# Fitting a nanobody to the helices of a DUF982 protein

How can a binder cover a patch of oily side chains while accommodating the polar and charged groups around it? That is the problem posed by this largely helical site on a DUF982 domain-containing protein from an unclassified Mesorhizobium.

Target sequence: MSIMWWNGRVPVRGDRVGIIEMVGDVQKASQKLLGWNLGGPRWAQAVQACMEALEGRITPDEARDAFREAAAEQGMYLPNLAVSPQVTLQ

Starting nanobody: QVQLQESGGGLVQAGGSLRLSCAASGNTSSIMVLGWYRQAPGKEREFVAGILFGFTMYADSVKGRFTISRDNAKNTVYLQMNSLKPEDTAVYYCAAINLNGGEVYWGQGTQVTVSS

Predicted complex (target, then binder):
């Protein structure tokens, strides 16, 4: 399986208290989904989106968006840490 | 119409080994067994080990001691548990997803008891 990189990163709570993980690809997203509470419509959609991205039916960025929604549903998403790699511009 | 059957649990001394199996039966053509979760008395269910699209993941507490594997021909997932500790005592559940719609299935669970 090749790693499917997406644009930007999705900041989520890590496995230990105080750890933040910046999820940037389909493989890492699939691994995070395995470790979260199963079920819920956004979680199920994220699993399907990761599969479809790996099979080339959707883009990695579409899987990223589905993963972000699953993270939010699980209470794992940290939106205040979603930072553009760009520096501040005028 | 999909059933997950866990097997291989039991009572074992600390330091021992067990091998759990999770087999899916029924209409399994779109079913993917995901892996193993466990629940100890008075605690929330926690992730143990999983396999999704060939990617494996382990909880930190079991890394190096547990190994997940999949036999695609049998649609069966195994958990080899070595160097067992009393804190591994729990009911172990397998879970699966139906890729046609995303429904999640749980097994009935198998008890693992590790005595000191």
């Amino acid at each position: 399986m090749s790693i499917m990189w997406w644009n930007g990163r999705v900041p989520v709570r890590g496995d230990r208290v105080g750890i933040i993980e910046m999820v940037g690809d389909v493989q890492k997203a699939s691994q995070k989904l395995l470790g979260w509470n199963l079920g819920g419509p956004r979680w199920a959609q994220a699993v399907q989106a990761c599969m479809e991205a790996l099979e080339g039916r959707i883009t990695p960025d579409e899987a990223r968006d589905a993963f972000r929604e699953a993270a939010a549903e699980q209470g794992m998403y940290l939106p205040n840490l979603a930072v553009s790699p760009q520096v501040t511009l005028q | 119409q999909v059933q997950l059957q866990e097997s291989g649990g039991g009572l074992v001394q600390a330091g021992g080994s067990l091998r759990l199996s999770c087999a899916a039966s029924g209409n399994t053509s779109s079913i993917m067994v995901l892996g193993w979760y466990r629940q100890a008395p008075g605690k929330e269910r926690e992730f143990v080990a999983g396999i999704l699209f060939g990617f494996t993941m382990y909880a930190d507490s079991v890394k190096g001691r547990f190994t997940i594997s999949r036999d695609n021909a049998k649609n069966t997932v195994y958990l080899q548990m070595n160097s067992l500790k009393p804190e591994d005592t729990a009911v172990y559940y397998c879970a699966a997803i139906n890729l046609n719609g995303g429904e999640v299935y749980w097994g009935q669970g198998t008890q693992v008891t590790v005595s000191s």

All structures and binding outcomes here are computed rather than measured. Residues are numbered sequentially along each chain, not by an antibody scheme. Each candidate mutates the parent, meaning the best binder so far.

## 1. G102S

Is G102S predicted to be a downgrade from the parent?

Result: No, essentially a lateral move. In CDR3, serine only grazes target A44, as glycine does, so its hydroxyl seems to add little. The parent stays.

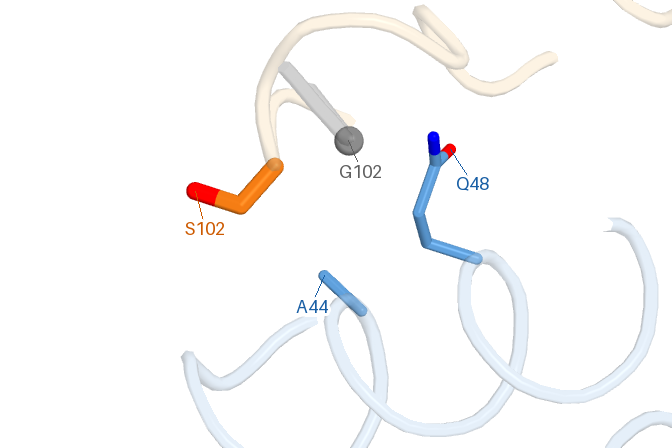
G102S near target A44 and Q48, with the old side chain gray, the new one orange and target residues blue. Here and below, any dashes link polar atoms that lie close in one sampled model; the text counts only contacts that most of the models share.

## 2. L52I and G102R

How does predicted affinity change with L52I and G102R?

Result: It rises, and this candidate becomes the parent. In CDR2, isoleucine keeps leucine's contacts with target L34 and V47 and trades S30 for the oilier M51. Arginine reaches target P41 and A44, plausibly using its long hydrocarbon stem. The pose also shifts, so neither mutation can take sole credit.

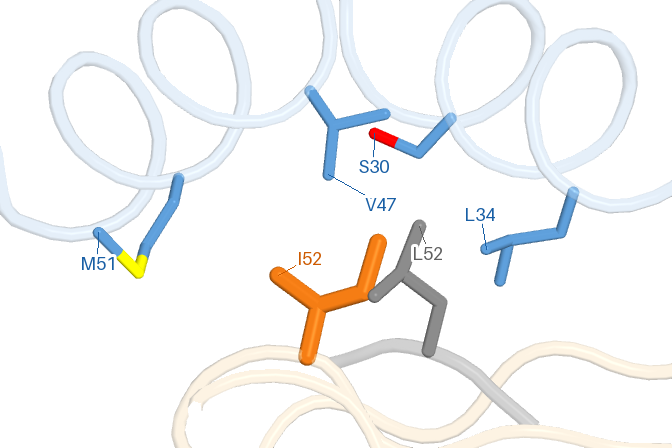
L52I with target S30, L34, V47 and M51.

## 3. F55V

What does F55V do to the modelled strength of the complex?

Result: It weakens it, so the parent stays. Valine still touches target M1 and L54, but probably covers them less fully than the ring does. Binder I52 also loses target L34.

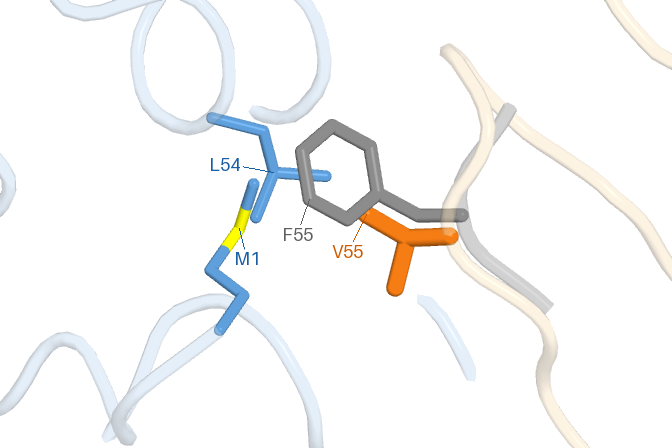
F55V with target M1 and L54.

## 4. M32D, M57H and I97Y

Should the candidate with M32D, M57H and I97Y be expected to bind worse than the parent?

Result: Yes, and it is dropped. Aspartate replaces methionine against target M51, putting a charge on a nonpolar surface. Histidine hydrogen-bonds to the backbone of target Q31 but gives up S30 and L34. Tyrosine keeps target W43 and exchanges L38 for A44. Poorer hydrophobic matching may outweigh the new bond.

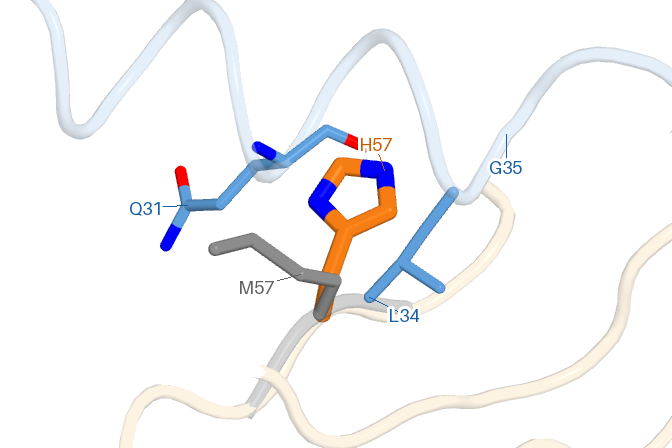
M57H with target Q31, L34 and G35, the old binder laid onto the new pose.

## 5. G50T and I52T

Do G50T and I52T amount to a predicted downgrade?

Result: Yes, a large one, and the parent stays. Binder T50 rests on target L34, which glycine only brushes, but T52 holds none of isoleucine's contacts with L34, V47 and M51. A smaller, polar side chain likely suits this oily patch poorly.

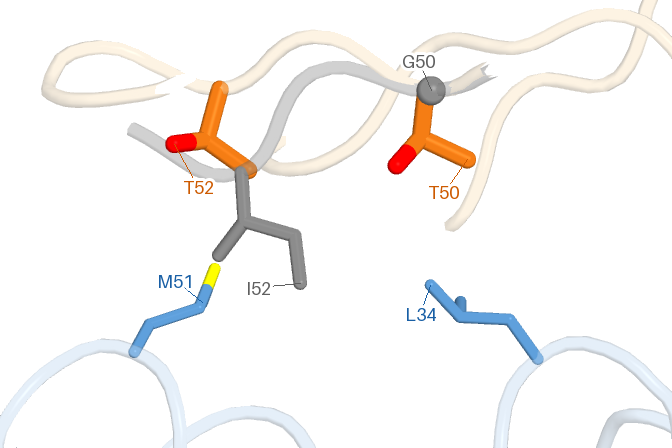
I52T and G50T with target L34 and M51, the old binder laid onto the new pose.

## 6. F53I and I97E

What happens to predicted affinity with F53I and I97E?

Result: It falls sharply, and the candidate is discarded. In the parent, F53 lies against target M51 and E55, and I97 against target L38 and W43. The candidate cannot be placed reliably, so its contacts are unknown. Burying glutamate beside leucine and tryptophan is a plausible cost, though F53I may contribute.

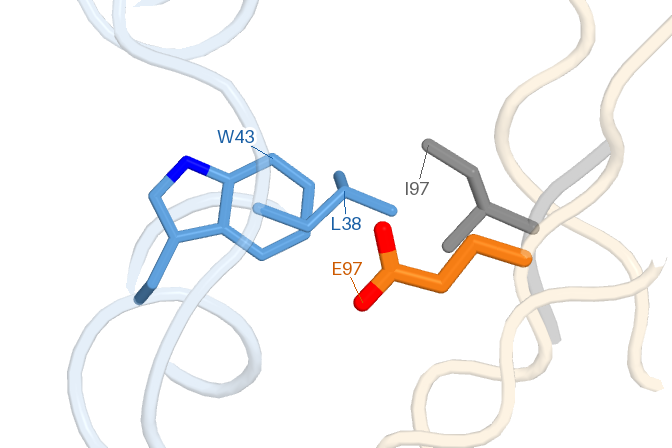
I97E with target L38 and W43.

## 7. F53R, F55V and M57F

What do F53R, F55V and M57F do to the computed strength of the complex?

Result: They strengthen it greatly, giving a new parent. Arginine keeps the contact with target M51 and forms a salt bridge with E55, which phenylalanine cannot. Binder F57 extends methionine's coverage of target S30 and L34 to Q27 and L54. Valine keeps target L54 but loses M1. Since F55V alone was unfavorable, the gain probably comes from one or both of the others.

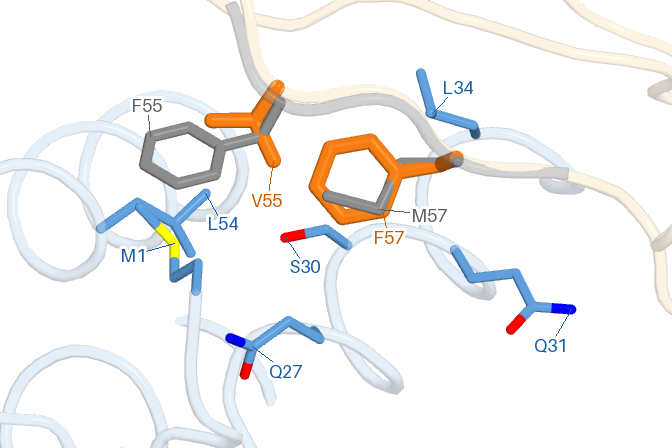
M57F and F55V with target M1, Q27, S30, Q31, L34 and L54.

## 8. I52T, F57L and A59K

Is the candidate with I52T, F57L and A59K expected to bind worse than the parent?

Result: Yes, far worse, so it is dropped. Threonine keeps target M51 but loses L34, and leucine retains only target S30 from the ring's broad footprint. Lysine, like alanine, just grazes target Q31. Both shrunken side chains let go of target L34, a likely source of the loss.

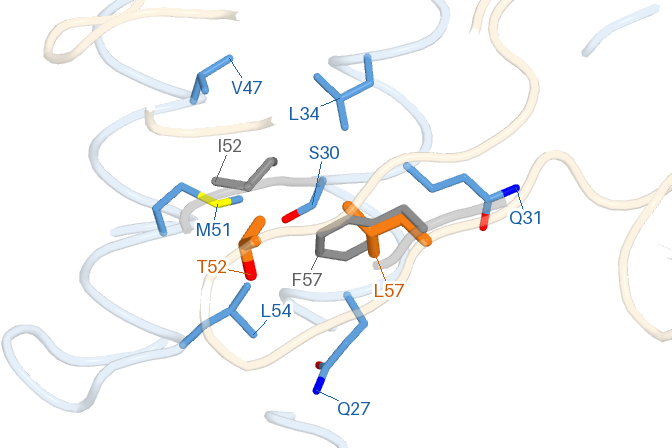
F57L and I52T with target Q27, S30, Q31, L34, V47, M51 and L54.

## 9. F57V and Y58Q

Are F57V and Y58Q a predicted step down?

Result: Yes, a downgrade, and the parent stays. Valine only skims target Q27, S30 and L34 and misses L54. Glutamine preserves tyrosine's backbone hydrogen bond to target Q31, so the missing ring at binder position 57 is the likelier cause.

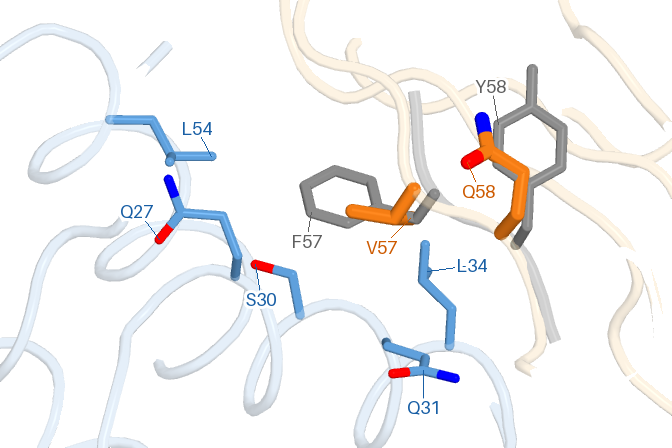
F57V and Y58Q with target Q27, S30, Q31, L34 and L54.

## 10. V33W, Y58F and A59S

Which way does predicted affinity move with V33W, Y58F and A59S?

Result: It falls, and the parent stays. Binder positions 33 and 59 lose their faint contacts, with target L34 and V47 and with Q31 respectively, while F58 keeps the backbone bond to Q31. Binder D60 loses a salt bridge to target K28 and a hydrogen bond to Q31. That may matter, but the responsible mutation is unclear.

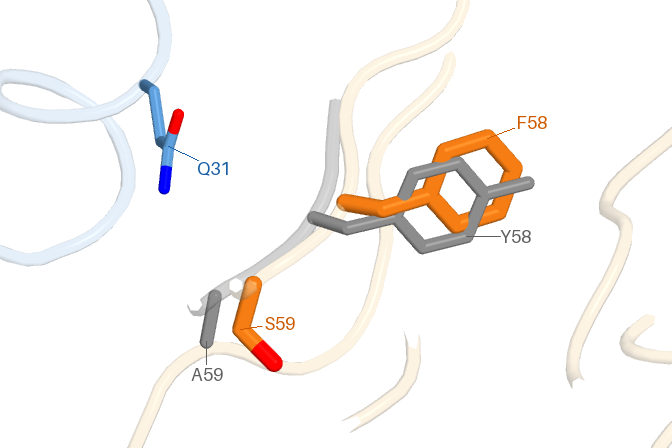
Y58F and A59S with target Q31.

## 11. V55Y

How does V55Y affect the modelled strength of the complex?

Result: It strengthens it, and the mutation is carried forward. Valine touches only target L54, whereas tyrosine spans M1, L54 and E55 and hydrogen-bonds to the L54 backbone. A broad ring appears to suit this spot, even though binder D60 loses its salt bridge.

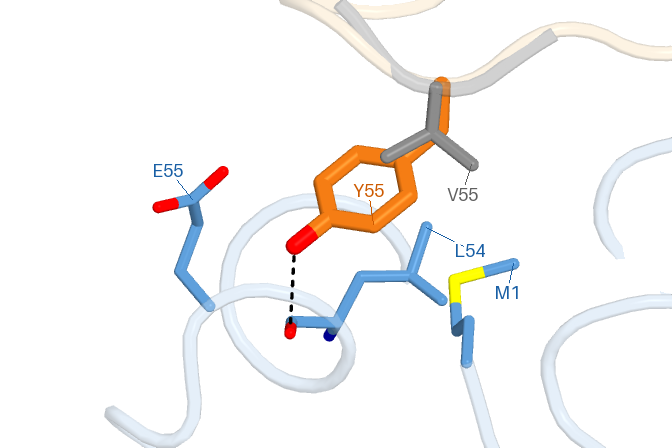
V55Y with target M1, L54 and E55.

## 12. R53T, G54S and I97Y

Should we expect weaker binding from R53T, G54S and I97Y?

Result: Yes, weaker than the parent, which stays. Threonine keeps target M51 and avoids arginine's like-charge approach to target R57, but no longer reaches E55. Serine, like glycine, makes no lasting contact. Tyrosine keeps target W43 and trades L38 for G39, while binder L99 loses W43 and Q48. Either R53T or I97Y could explain the decline.

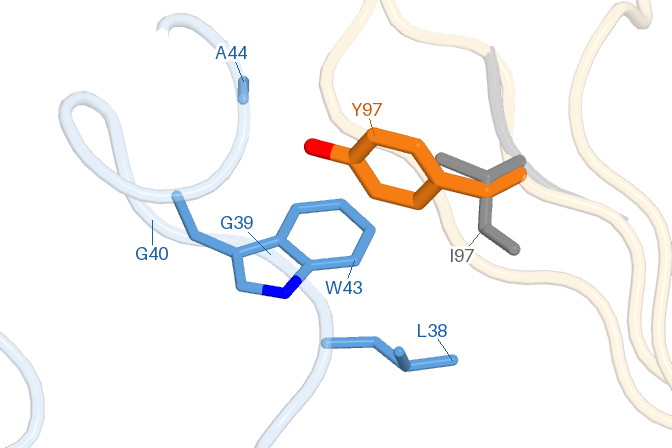
I97Y with target L38, G39, G40, W43 and A44.

## 13. Y55G, F57W and L99F

Is the candidate with Y55G, F57W and L99F a predicted downgrade?

Result: Yes, and it is set aside. Glycine forfeits tyrosine's contacts with target M1, L54 and E55, probably the main cost. Tryptophan still covers target S30 and L34 and bonds to the Q27 backbone. Binder F99 keeps target V47 and Q48 but exchanges W43 and A44 for M51.

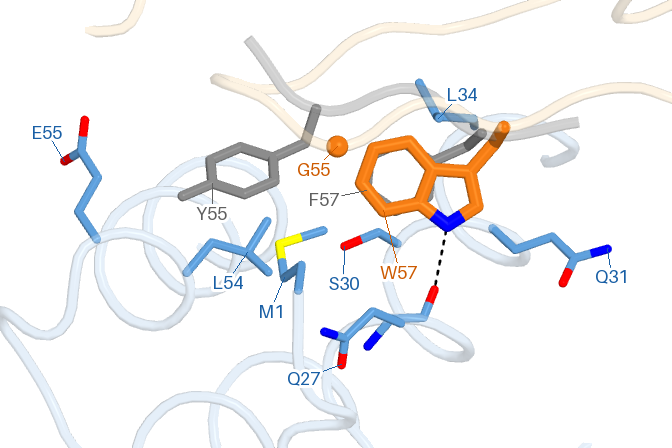
F57W and Y55G with target M1, Q27, S30, Q31, L34, L54 and E55.

## 14. Y58N, L99V and N100T

How does predicted affinity respond to Y58N, L99V and N100T?

Result: It holds steady, and the parent stays. Asparagine keeps the backbone bond to target Q31. Leucine's packing on target W43, A44, V47 and Q48 dwindles to light touches, and T100 loses a marginal contact with Q48. A new salt bridge from binder R53 to target E52 may compensate.

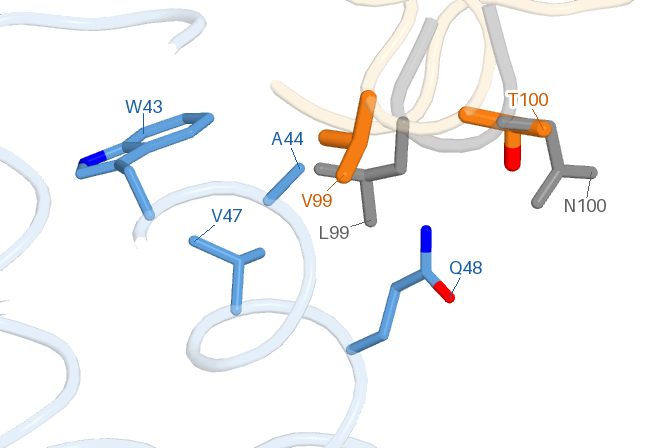
L99V and N100T with target W43, A44, V47 and Q48.

## 15. Y55F

What does Y55F do to the predicted strength of the complex?

Result: Nothing notable, so tyrosine stays. Phenylalanine covers the same target M1, L54 and E55 without the hydrogen bond, suggesting that the ring matters more than the hydroxyl.

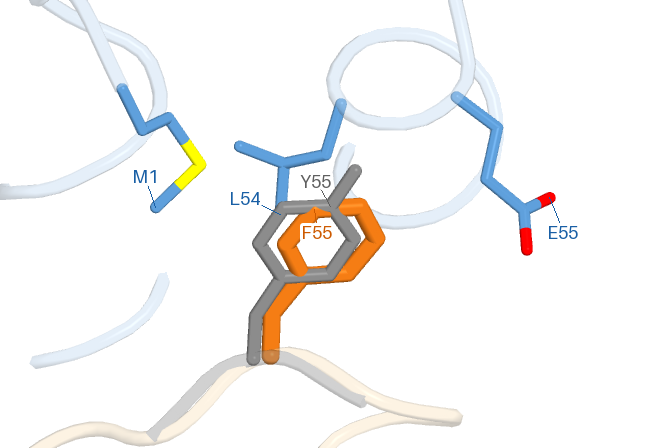
Y55F with target M1, L54 and E55.

## 16. L99F

Is the L99F candidate expected to bind worse than the parent?

Result: No, about the same, and leucine stays. Packing on target W43, A44, V47 and Q48 gives way to a backbone hydrogen bond with Q48, while binder R53 again pairs with target E52. This neutral outcome suggests that candidate 13 suffers mainly from its other mutations.

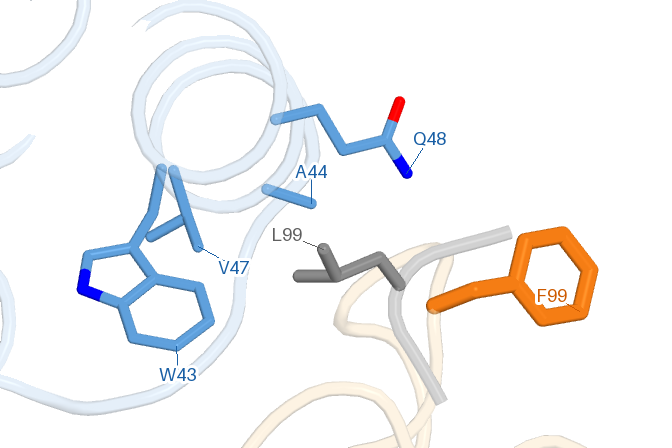
L99F with target W43, A44, V47 and Q48.

## What this target wants

The best design is candidate 11, carrying L52I, F53R, F55Y, M57F and G102R relative to the start. It is predicted to bind far better than the starting nanobody, with a confidently modelled interface.

Final sequence: QVQLQESGGGLVQAGGSLRLSCAASGNTSSIMVLGWYRQAPGKEREFVAGIIRGYTFYADSVKGRFTISRDNAKNTVYLQMNSLKPEDTAVYYCAAINLNGREVYWGQGTQVTVSS

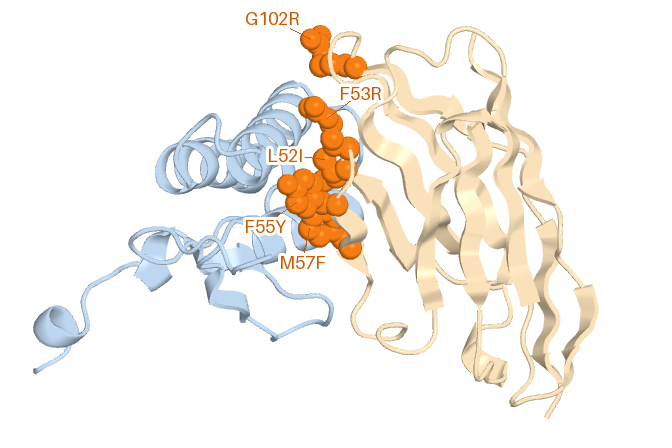
The final complex, with the target pale blue, the binder pale orange and side chains that differ from the start as orange spheres.

The predictions favor a hydrophobic CDR2 with a charged edge. Binder position 52 suits isoleucine against target L34, V47 and M51. Position 55 wants an aromatic ring over target M1, L54 and E55, the best-isolated preference here. Position 57 does well with phenylalanine across target Q27, S30 and L34, and position 53 with arginine reaching past target M51 to E55.

In CDR3, the favored design has I97 against target L38 and W43, and R102 against P41 and A44. Binder Y37, F47, V104 and W106, never varied, add contacts around target L34 and L38. Position 99 appears tolerant, as does 58, whose bond uses its backbone.

The predictions argue against small side chains at binder position 55. On evidence from combined mutations, they also disfavor threonine at 52, valine or leucine at 57, glutamate or tyrosine at 97, and aspartate at 32.